The target is a bacterial excinuclease ABC C subunit domain protein.

Target sequence: MYYTYVLESLASGRHYFGHTQNLEERLTRHNSGKVRSTKAFRPWRLIYYEEFATRSEAFQREQFFKTIEGRQWLKGRGIL

Starting nanobody, numbered sequentially along the chain: QVQLVETGGGLVQPGGSLRLSCTASGFTVSEYSMNWVRQAPGKGLEWLSLISSDGSEISYADSVKGRFTISRDNAKNTLYLQMNSLQPDDTAVYFCARLISISPPRSGRGESHWGQGTQVTVSS

Structure prediction before any mutation:
């Protein structure tokens, strides 16, 4: 299974969007400083996720969340 | 029901040491990455350290590296933070946290699990 996920920085309130096969492992990498783009704004918490059967579906959903429409979708559900 | 309880805070002089404990119930600490986070008066949350689920990865913020040590005792389901060379800038409420919780299988809100915090005050 693949996951599209939304993180929130507890230090800054910034958001990060990604996809992975393992949410726990991926969040550990973000918070341990192994992901350059998120290292400076640690700690991060998982605020939302969606499960998909394929990587392509999870990737496309991640790309949608990065658009203006995707952010409005998330905001309308109280996620952002 | 997931619960985290921090203990071991207190008043200490500059240069002193404290050992914080975080006892978990409702889950096994060795199955999750566990974190220490603090909040100084009037400031935001600051990440301090994590230990990965299998214990193979331990990481520290630059501000505490060399002074603080994270560890755990799986038999007691307890996370620790040994804090040495404490300075007034270390004054804060200290929290242990599990920053991942997965609910429904298809989609869901992530949740964090936190303790109530334990106060550490470093003052002469």
């Amino acid at each position: 299974m693949y996951y599209t996920y939304v993180l929130e920085s507890l230090a800054s309130g910034r958001h990060y969007f990604g996809h992975t096969q393992n949410l726990e492992e991926r969040l550990t990498r973000h918070n341990s400083g192994k992901v350059r783009s998120t290292k400076a704004f640690r700690p991060w918490r998982l605020i939302y996720y969606e499960e998909f059967a394929t990587r392509s579906e999870a990737f496309q959903r991640e790309q949608f969340f990065k658009t203006i429409e995707g952010r409005q979708w998330l905001k309308g559900r109280g996620i952002l | 029901q997931v619960q985290l309880v921090e203990t071991g805070g207190g008043l200490v002089q500059p240069g002193g040491s404290l050992r914080l404990s975080c006892t978990a119930s409702g889950f096994t600490v060795s199955e999750y990455s566990m974190n220490w986070v603090r909040q100084a008066p009037g400031k935001g949350l600051e990440w301090l350290s994590l230990i990965s689920s299998d214990g193979s990865e331990i990481s520290y913020a630059d501000s505490v590296k060399g002074r603080f040590t994270i560890s755990r005792d799986n038999a007691k389901n307890t996370l620790y933070l040994q804090m040495n060379s404490l300075q007034p800038d270390d004054t804060a409420v200290y929290f242990c946290a599990r920053l991942i919780s997965i609910s429904p299988p298809r989609s869901g809100r992530g949740e964090s699990h936190w303790g109530q915090g334990t106060q550490v005050t470093v003052s002469s």

Every structure and effect on binding described here is a computational prediction, not a measurement.

The first step is S33→R, in the binder's CDR1 loop. The serine rests against target T28, hydrogen-bonds to it and to target E24, and also bonds to E24 through its backbone. By the score, the variant is inferior to the starting design, which is retained. No reliable complex is predicted, probably because arginine is too long for such close quarters, even with a negative charge nearby.

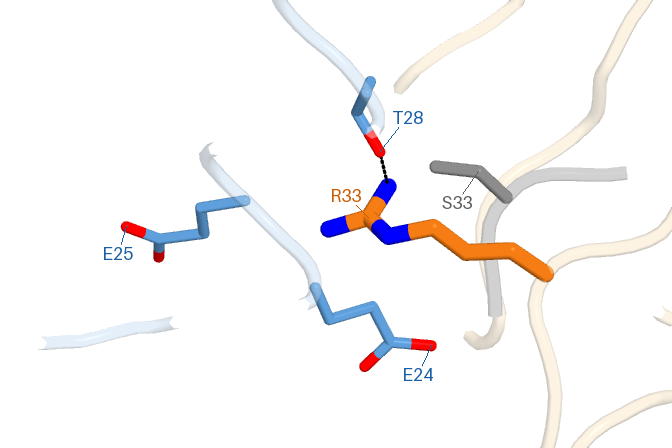
S33→R, with the old side chain in gray, the new one in orange, and target E24, E25 and T28 in blue. These views use one predicted model apiece and draw its polar contacts as dashes; the description keeps to bonds found in a majority of the models.

N35→R changes a CDR1 asparagine that only grazes target N31. This variant is also inferior by the score and is set aside. Its placement on the target is uncertain, leaving no new contacts to inspect. A residue with little contact may still have little room around it, which could explain the difficulty with arginine.

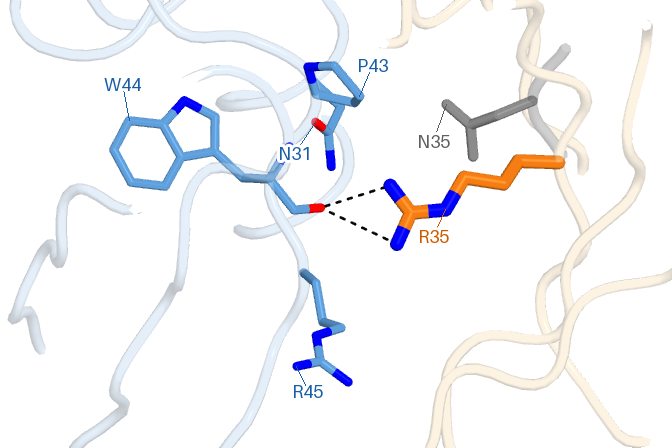
N35→R beside target N31, P43, W44 and R45.

In CDR3, I100→V shortens an isoleucine that lies against target E24 and L27. The score is about level, so the isoleucine stays. Valine keeps the contact with L27 and gives up the one with E24, suggesting that the hydrophobic contact with the target's leucine matters more.

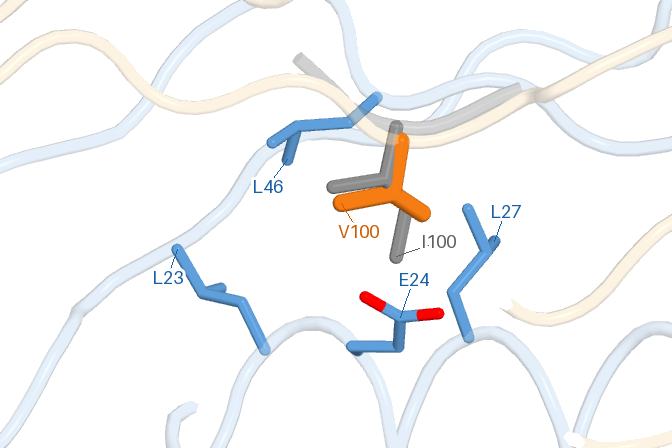
I100→V among target L23, E24, L27 and L46.

S33→A removes the hydroxyl through which the binder's serine bonds to target E24 and T28. The variant is comparable to the start by the score and is not adopted. Alanine retains only the backbone bond to E24, while target S32 loses its packing with binder L50 and its hydrogen bond with binder E57. The hydroxyl apparently brings little net benefit, perhaps because a polar group must give up bonds to water to enter an interface.

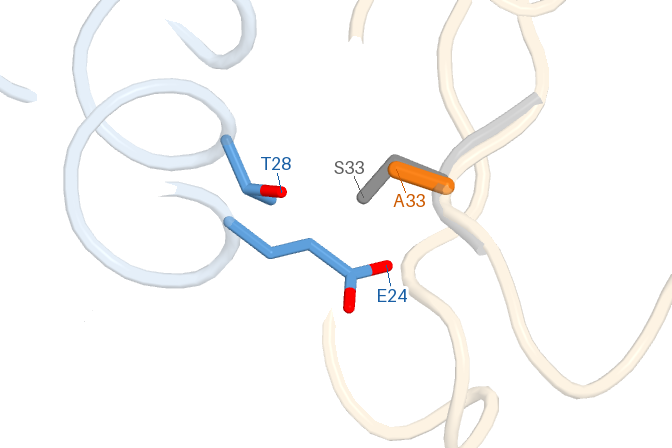
S33→A next to target E24 and T28.

S33→T keeps a hydroxyl where the serine meets target E24 and T28, and adds a methyl group. This mutation is superior by the score, making the variant the best design so far. Threonine repeats the serine's contacts, and the hydrogen bond from binder E57 to target S32 disappears, so the contacts do not explain the gain. One possibility is that the branched side chain holds its hydroxyl more steadily while remaining compact.

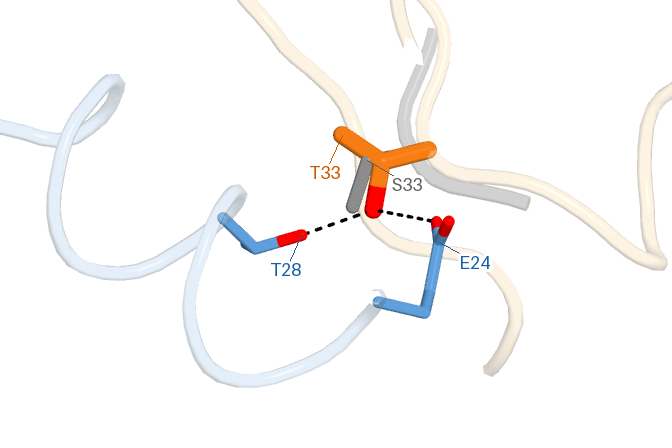
S33→T facing target E24 and T28.

With T33 in place, L50→Y puts an aromatic ring in CDR2, where leucine nestles against the target helix at T28, N31 and S32. The result is far inferior by the score, and leucine is kept. The prediction settles on no dependable arrangement of the two proteins. A large, rigid ring plausibly cannot fit where leucine meets the helix.

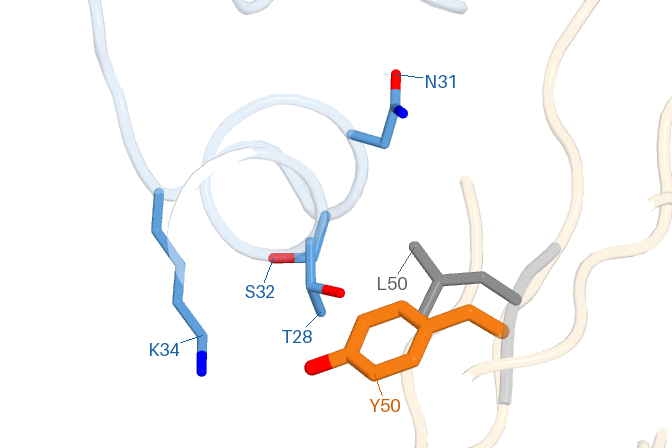
L50→Y with target T28, N31, S32 and K34.

L99→I alters a CDR3 leucine in light contact with target L10, L27, N31 and the stretch from P43 to L46. By the score it is far inferior, and it is dropped. There is no trustworthy model of the bound state. Since the two residues are isomers, shape is the likely cause: isoleucine branches at the beta carbon, right beside the backbone, and may distort the base of the loop.

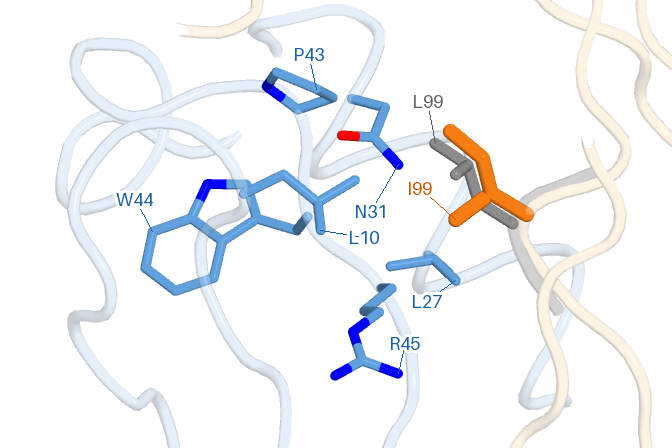
L99→I amid target L10, L27, N31, P43, W44 and R45.

The next step, T33→D, replaces the threonine that hydrogen-bonds to target E24 and T28. Aspartate proves far inferior by the score, so threonine remains. No convincing complex emerges. The flat carboxylate may fit poorly in a space suited to a compact side chain, and repulsion from target E24 could add to the cost.

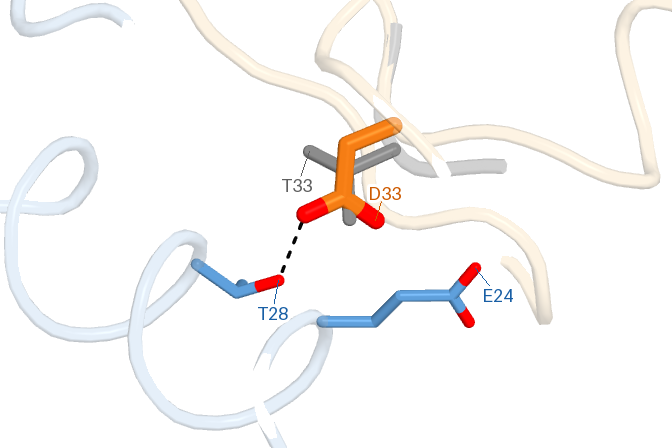
T33→D near target E24 and T28.

G108→T adds a side chain to a CDR3 glycine whose backbone pairs with that of target Y49. The score hardly moves, and the mutation is not carried forward. Threonine preserves the pairing and touches target Y48, but binder R106 loses its backbone bond to target E51, and binder S107 no longer lies against target E50. These changes may roughly cancel.

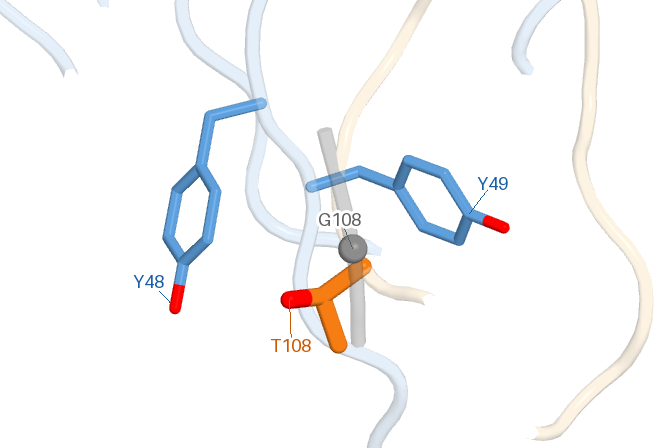
G108→T alongside target Y48 and Y49.

I102→V trims a CDR3 isoleucine that sits against target L23 and Y49. The two versions are about equal by the score, and I102 is retained. Valine has no persistent contact with the target, so the contacts alone do not account for the tie. This patch may contribute less than its hydrophobic appearance suggests.

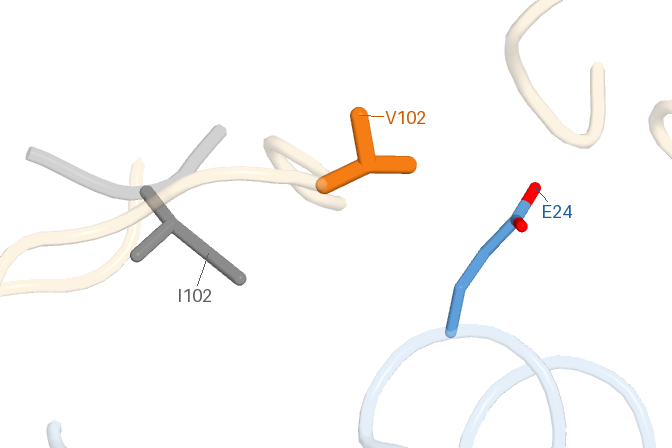
I102→V with target E24, the old binder overlaid on the new pose.

L50→H exchanges the leucine against target T28, N31 and S32 for a small, polar ring. The variant is far inferior to the best design so far by the score and is discarded. It cannot be positioned on the target with confidence. Histidine is smaller than tyrosine, so bulk may be only part of the problem, with polarity or shape also contributing.

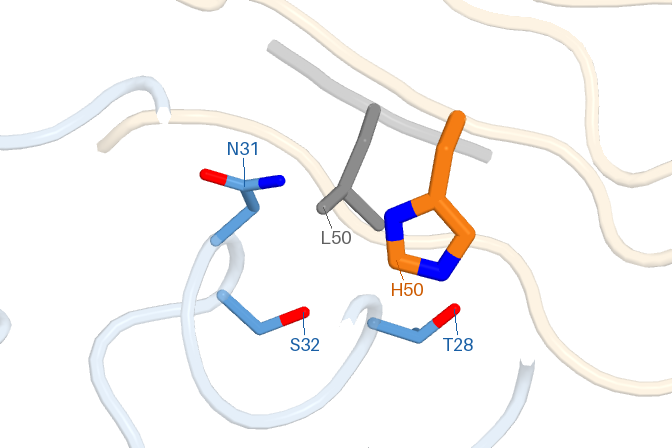
L50→H beside target T28, N31 and S32.

L50→Q offers a flexible amide to the same target residues, T28, N31 and S32. Again the outcome is far inferior by the score, and L50 stays. This complex, too, is left uncertain. Tyrosine, histidine and glutamine differ in shape but all carry polar groups, which suggests that the site needs a nonpolar side chain of leucine's size. Even polar target residues have carbon atoms that can be buried this way.

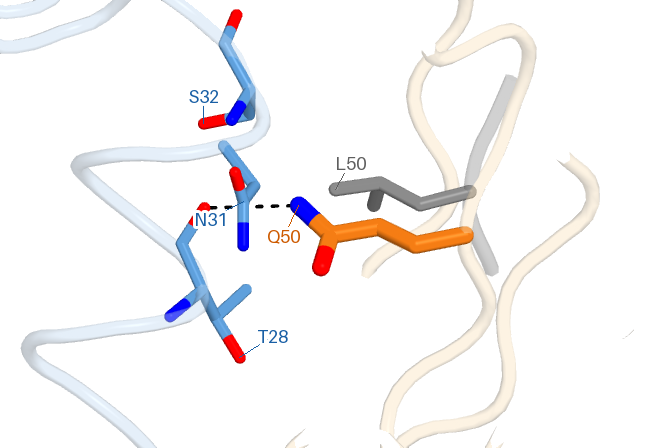
L50→Q facing target T28, N31 and S32.

L99→M puts an unbranched chain in place of the leucine that brushes target L10, L27, N31 and P43 through L46. By the score little changes, so leucine is kept. Methionine settles against target L10 and P43. Its tolerance, set against the result for isoleucine, supports the idea that this position accepts hydrophobic chains that are slim near the backbone.

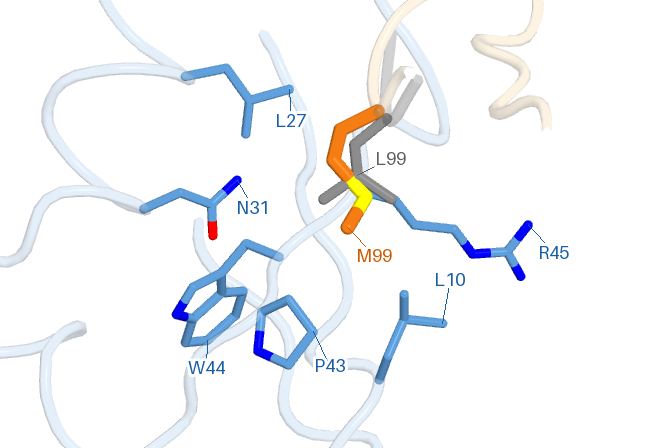
L99→M among target L10, L27, N31, P43, W44 and R45.

Back in CDR1, Y32→N replaces a tyrosine that makes only glancing contact with target E24. The variant is far superior by the score and becomes the best design so far, carrying N32 and T33. Asparagine itself scarcely reaches E24, but binder T33 now packs against that glutamate and binder S53 hydrogen-bonds to it. Binder E57 trades its packing against target S32 for a hydrogen bond. The benefit therefore seems indirect: removing the ring may let neighboring residues sit better on the target helix.

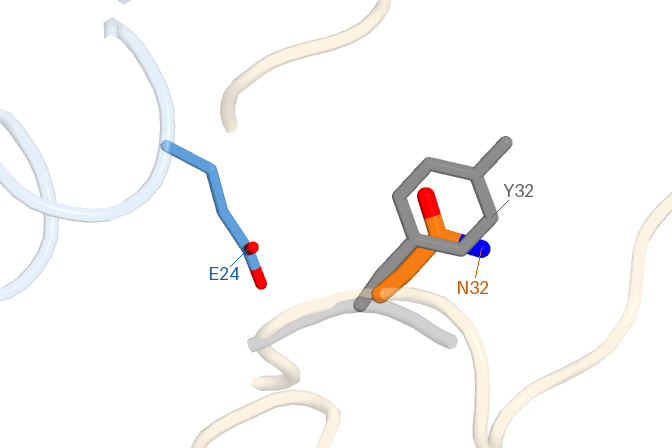
Y32→N near target E24.

I100→V is now tested on this background, where the isoleucine touches target L23, E24, L27 and L46. Once more the score is essentially unchanged, and I100 remains. Valine holds only the L27 contact, and binder E57 loses its hydrogen bond to target S32. As before, reaching target L27 appears to be enough at this position.

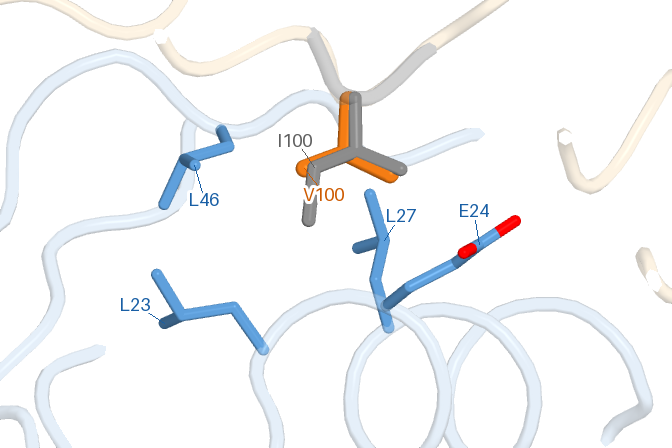
I100→V with target L23, E24, L27 and L46.

T33→N places an amide where threonine hydrogen-bonds to target E24 and T28 and presses against E24. By the score, asparagine is far inferior, and it is rejected. It keeps these contacts except for the side-chain bond to E24. Binder S53 also loses its bond to E24, and binder L50 comes away from target N31 and S32. The larger group probably unsettles its neighbors, and since it is neutral, charge may not have been aspartate's only problem.

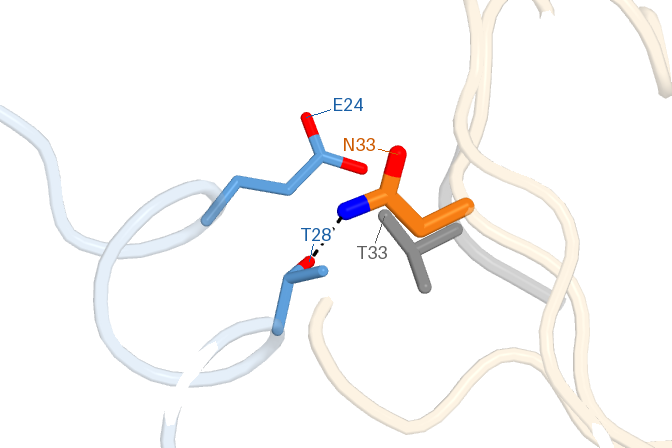
T33→N beside target E24 and T28.

G110→A adds a methyl group to a CDR3 glycine that shares a backbone hydrogen bond with target I47. Alanine is superior by the score and is carried forward. The backbone bond survives, and the residue now packs against target L46, I47 and Y49. The methyl likely fills a small hydrophobic space, and alanine's more restricted backbone may also steady the loop.

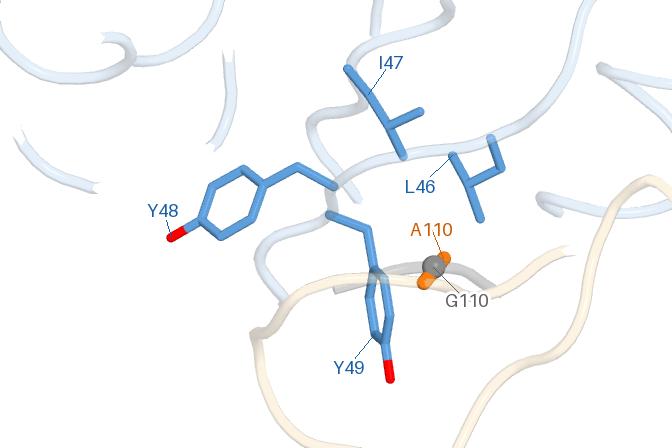
G110→A alongside target L46, I47, Y48 and Y49.

The best design overall is Y32→N + S33→T + G110→A. It is far superior to the start by the score, and its interface is predicted with confidence.

Its sequence: QVQLVETGGGLVQPGGSLRLSCTASGFTVSENTMNWVRQAPGKGLEWLSLISSDGSEISYADSVKGRFTISRDNAKNTLYLQMNSLQPDDTAVYFCARLISISPPRSGRAESHWGQGTQVTVSS

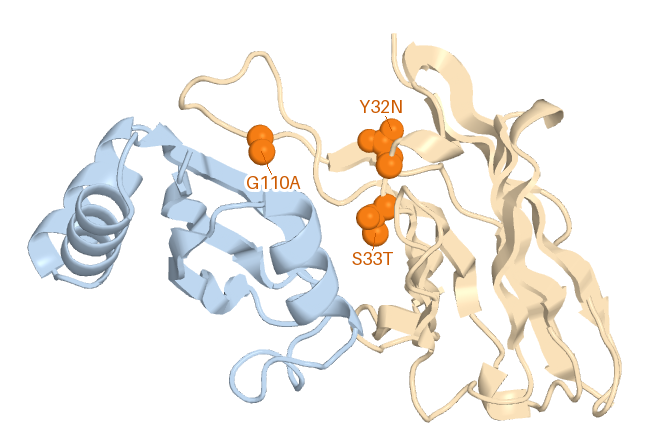
The whole final complex, with the target in pale blue, the binder in pale orange, and side chains that differ from the start as orange spheres.

For this target, the predictions favor a binder that pairs with its strand while fitting closely against its helix. In CDR3, binder L99, G108 and A110 make backbone hydrogen bonds with target L46, Y49 and I47, respectively. Alanine is preferred to glycine at binder position 110, and leucine or methionine suits position 99. Positions 100 and 102 accept isoleucine or valine, and 108 accepts glycine or threonine. Hydrophobic framework residues V37, L45, W47 and W114 cover the target's loops around L10 and P43, although no mutation tests their importance.

Along the helix, the favored binder has a compact residue at position 33, preferably threonine, bonding to target E24 and T28. It has asparagine rather than tyrosine at 32, with S53 also reaching target E24, and leucine at 50 against target T28, N31 and S32. Binder E57 adds a modelled salt bridge to target K34. The binder substitutions to avoid are arginine, aspartate or asparagine at 33, arginine at 35, polar rings or glutamine at 50, and isoleucine at 99, all of which are predicted to weaken binding.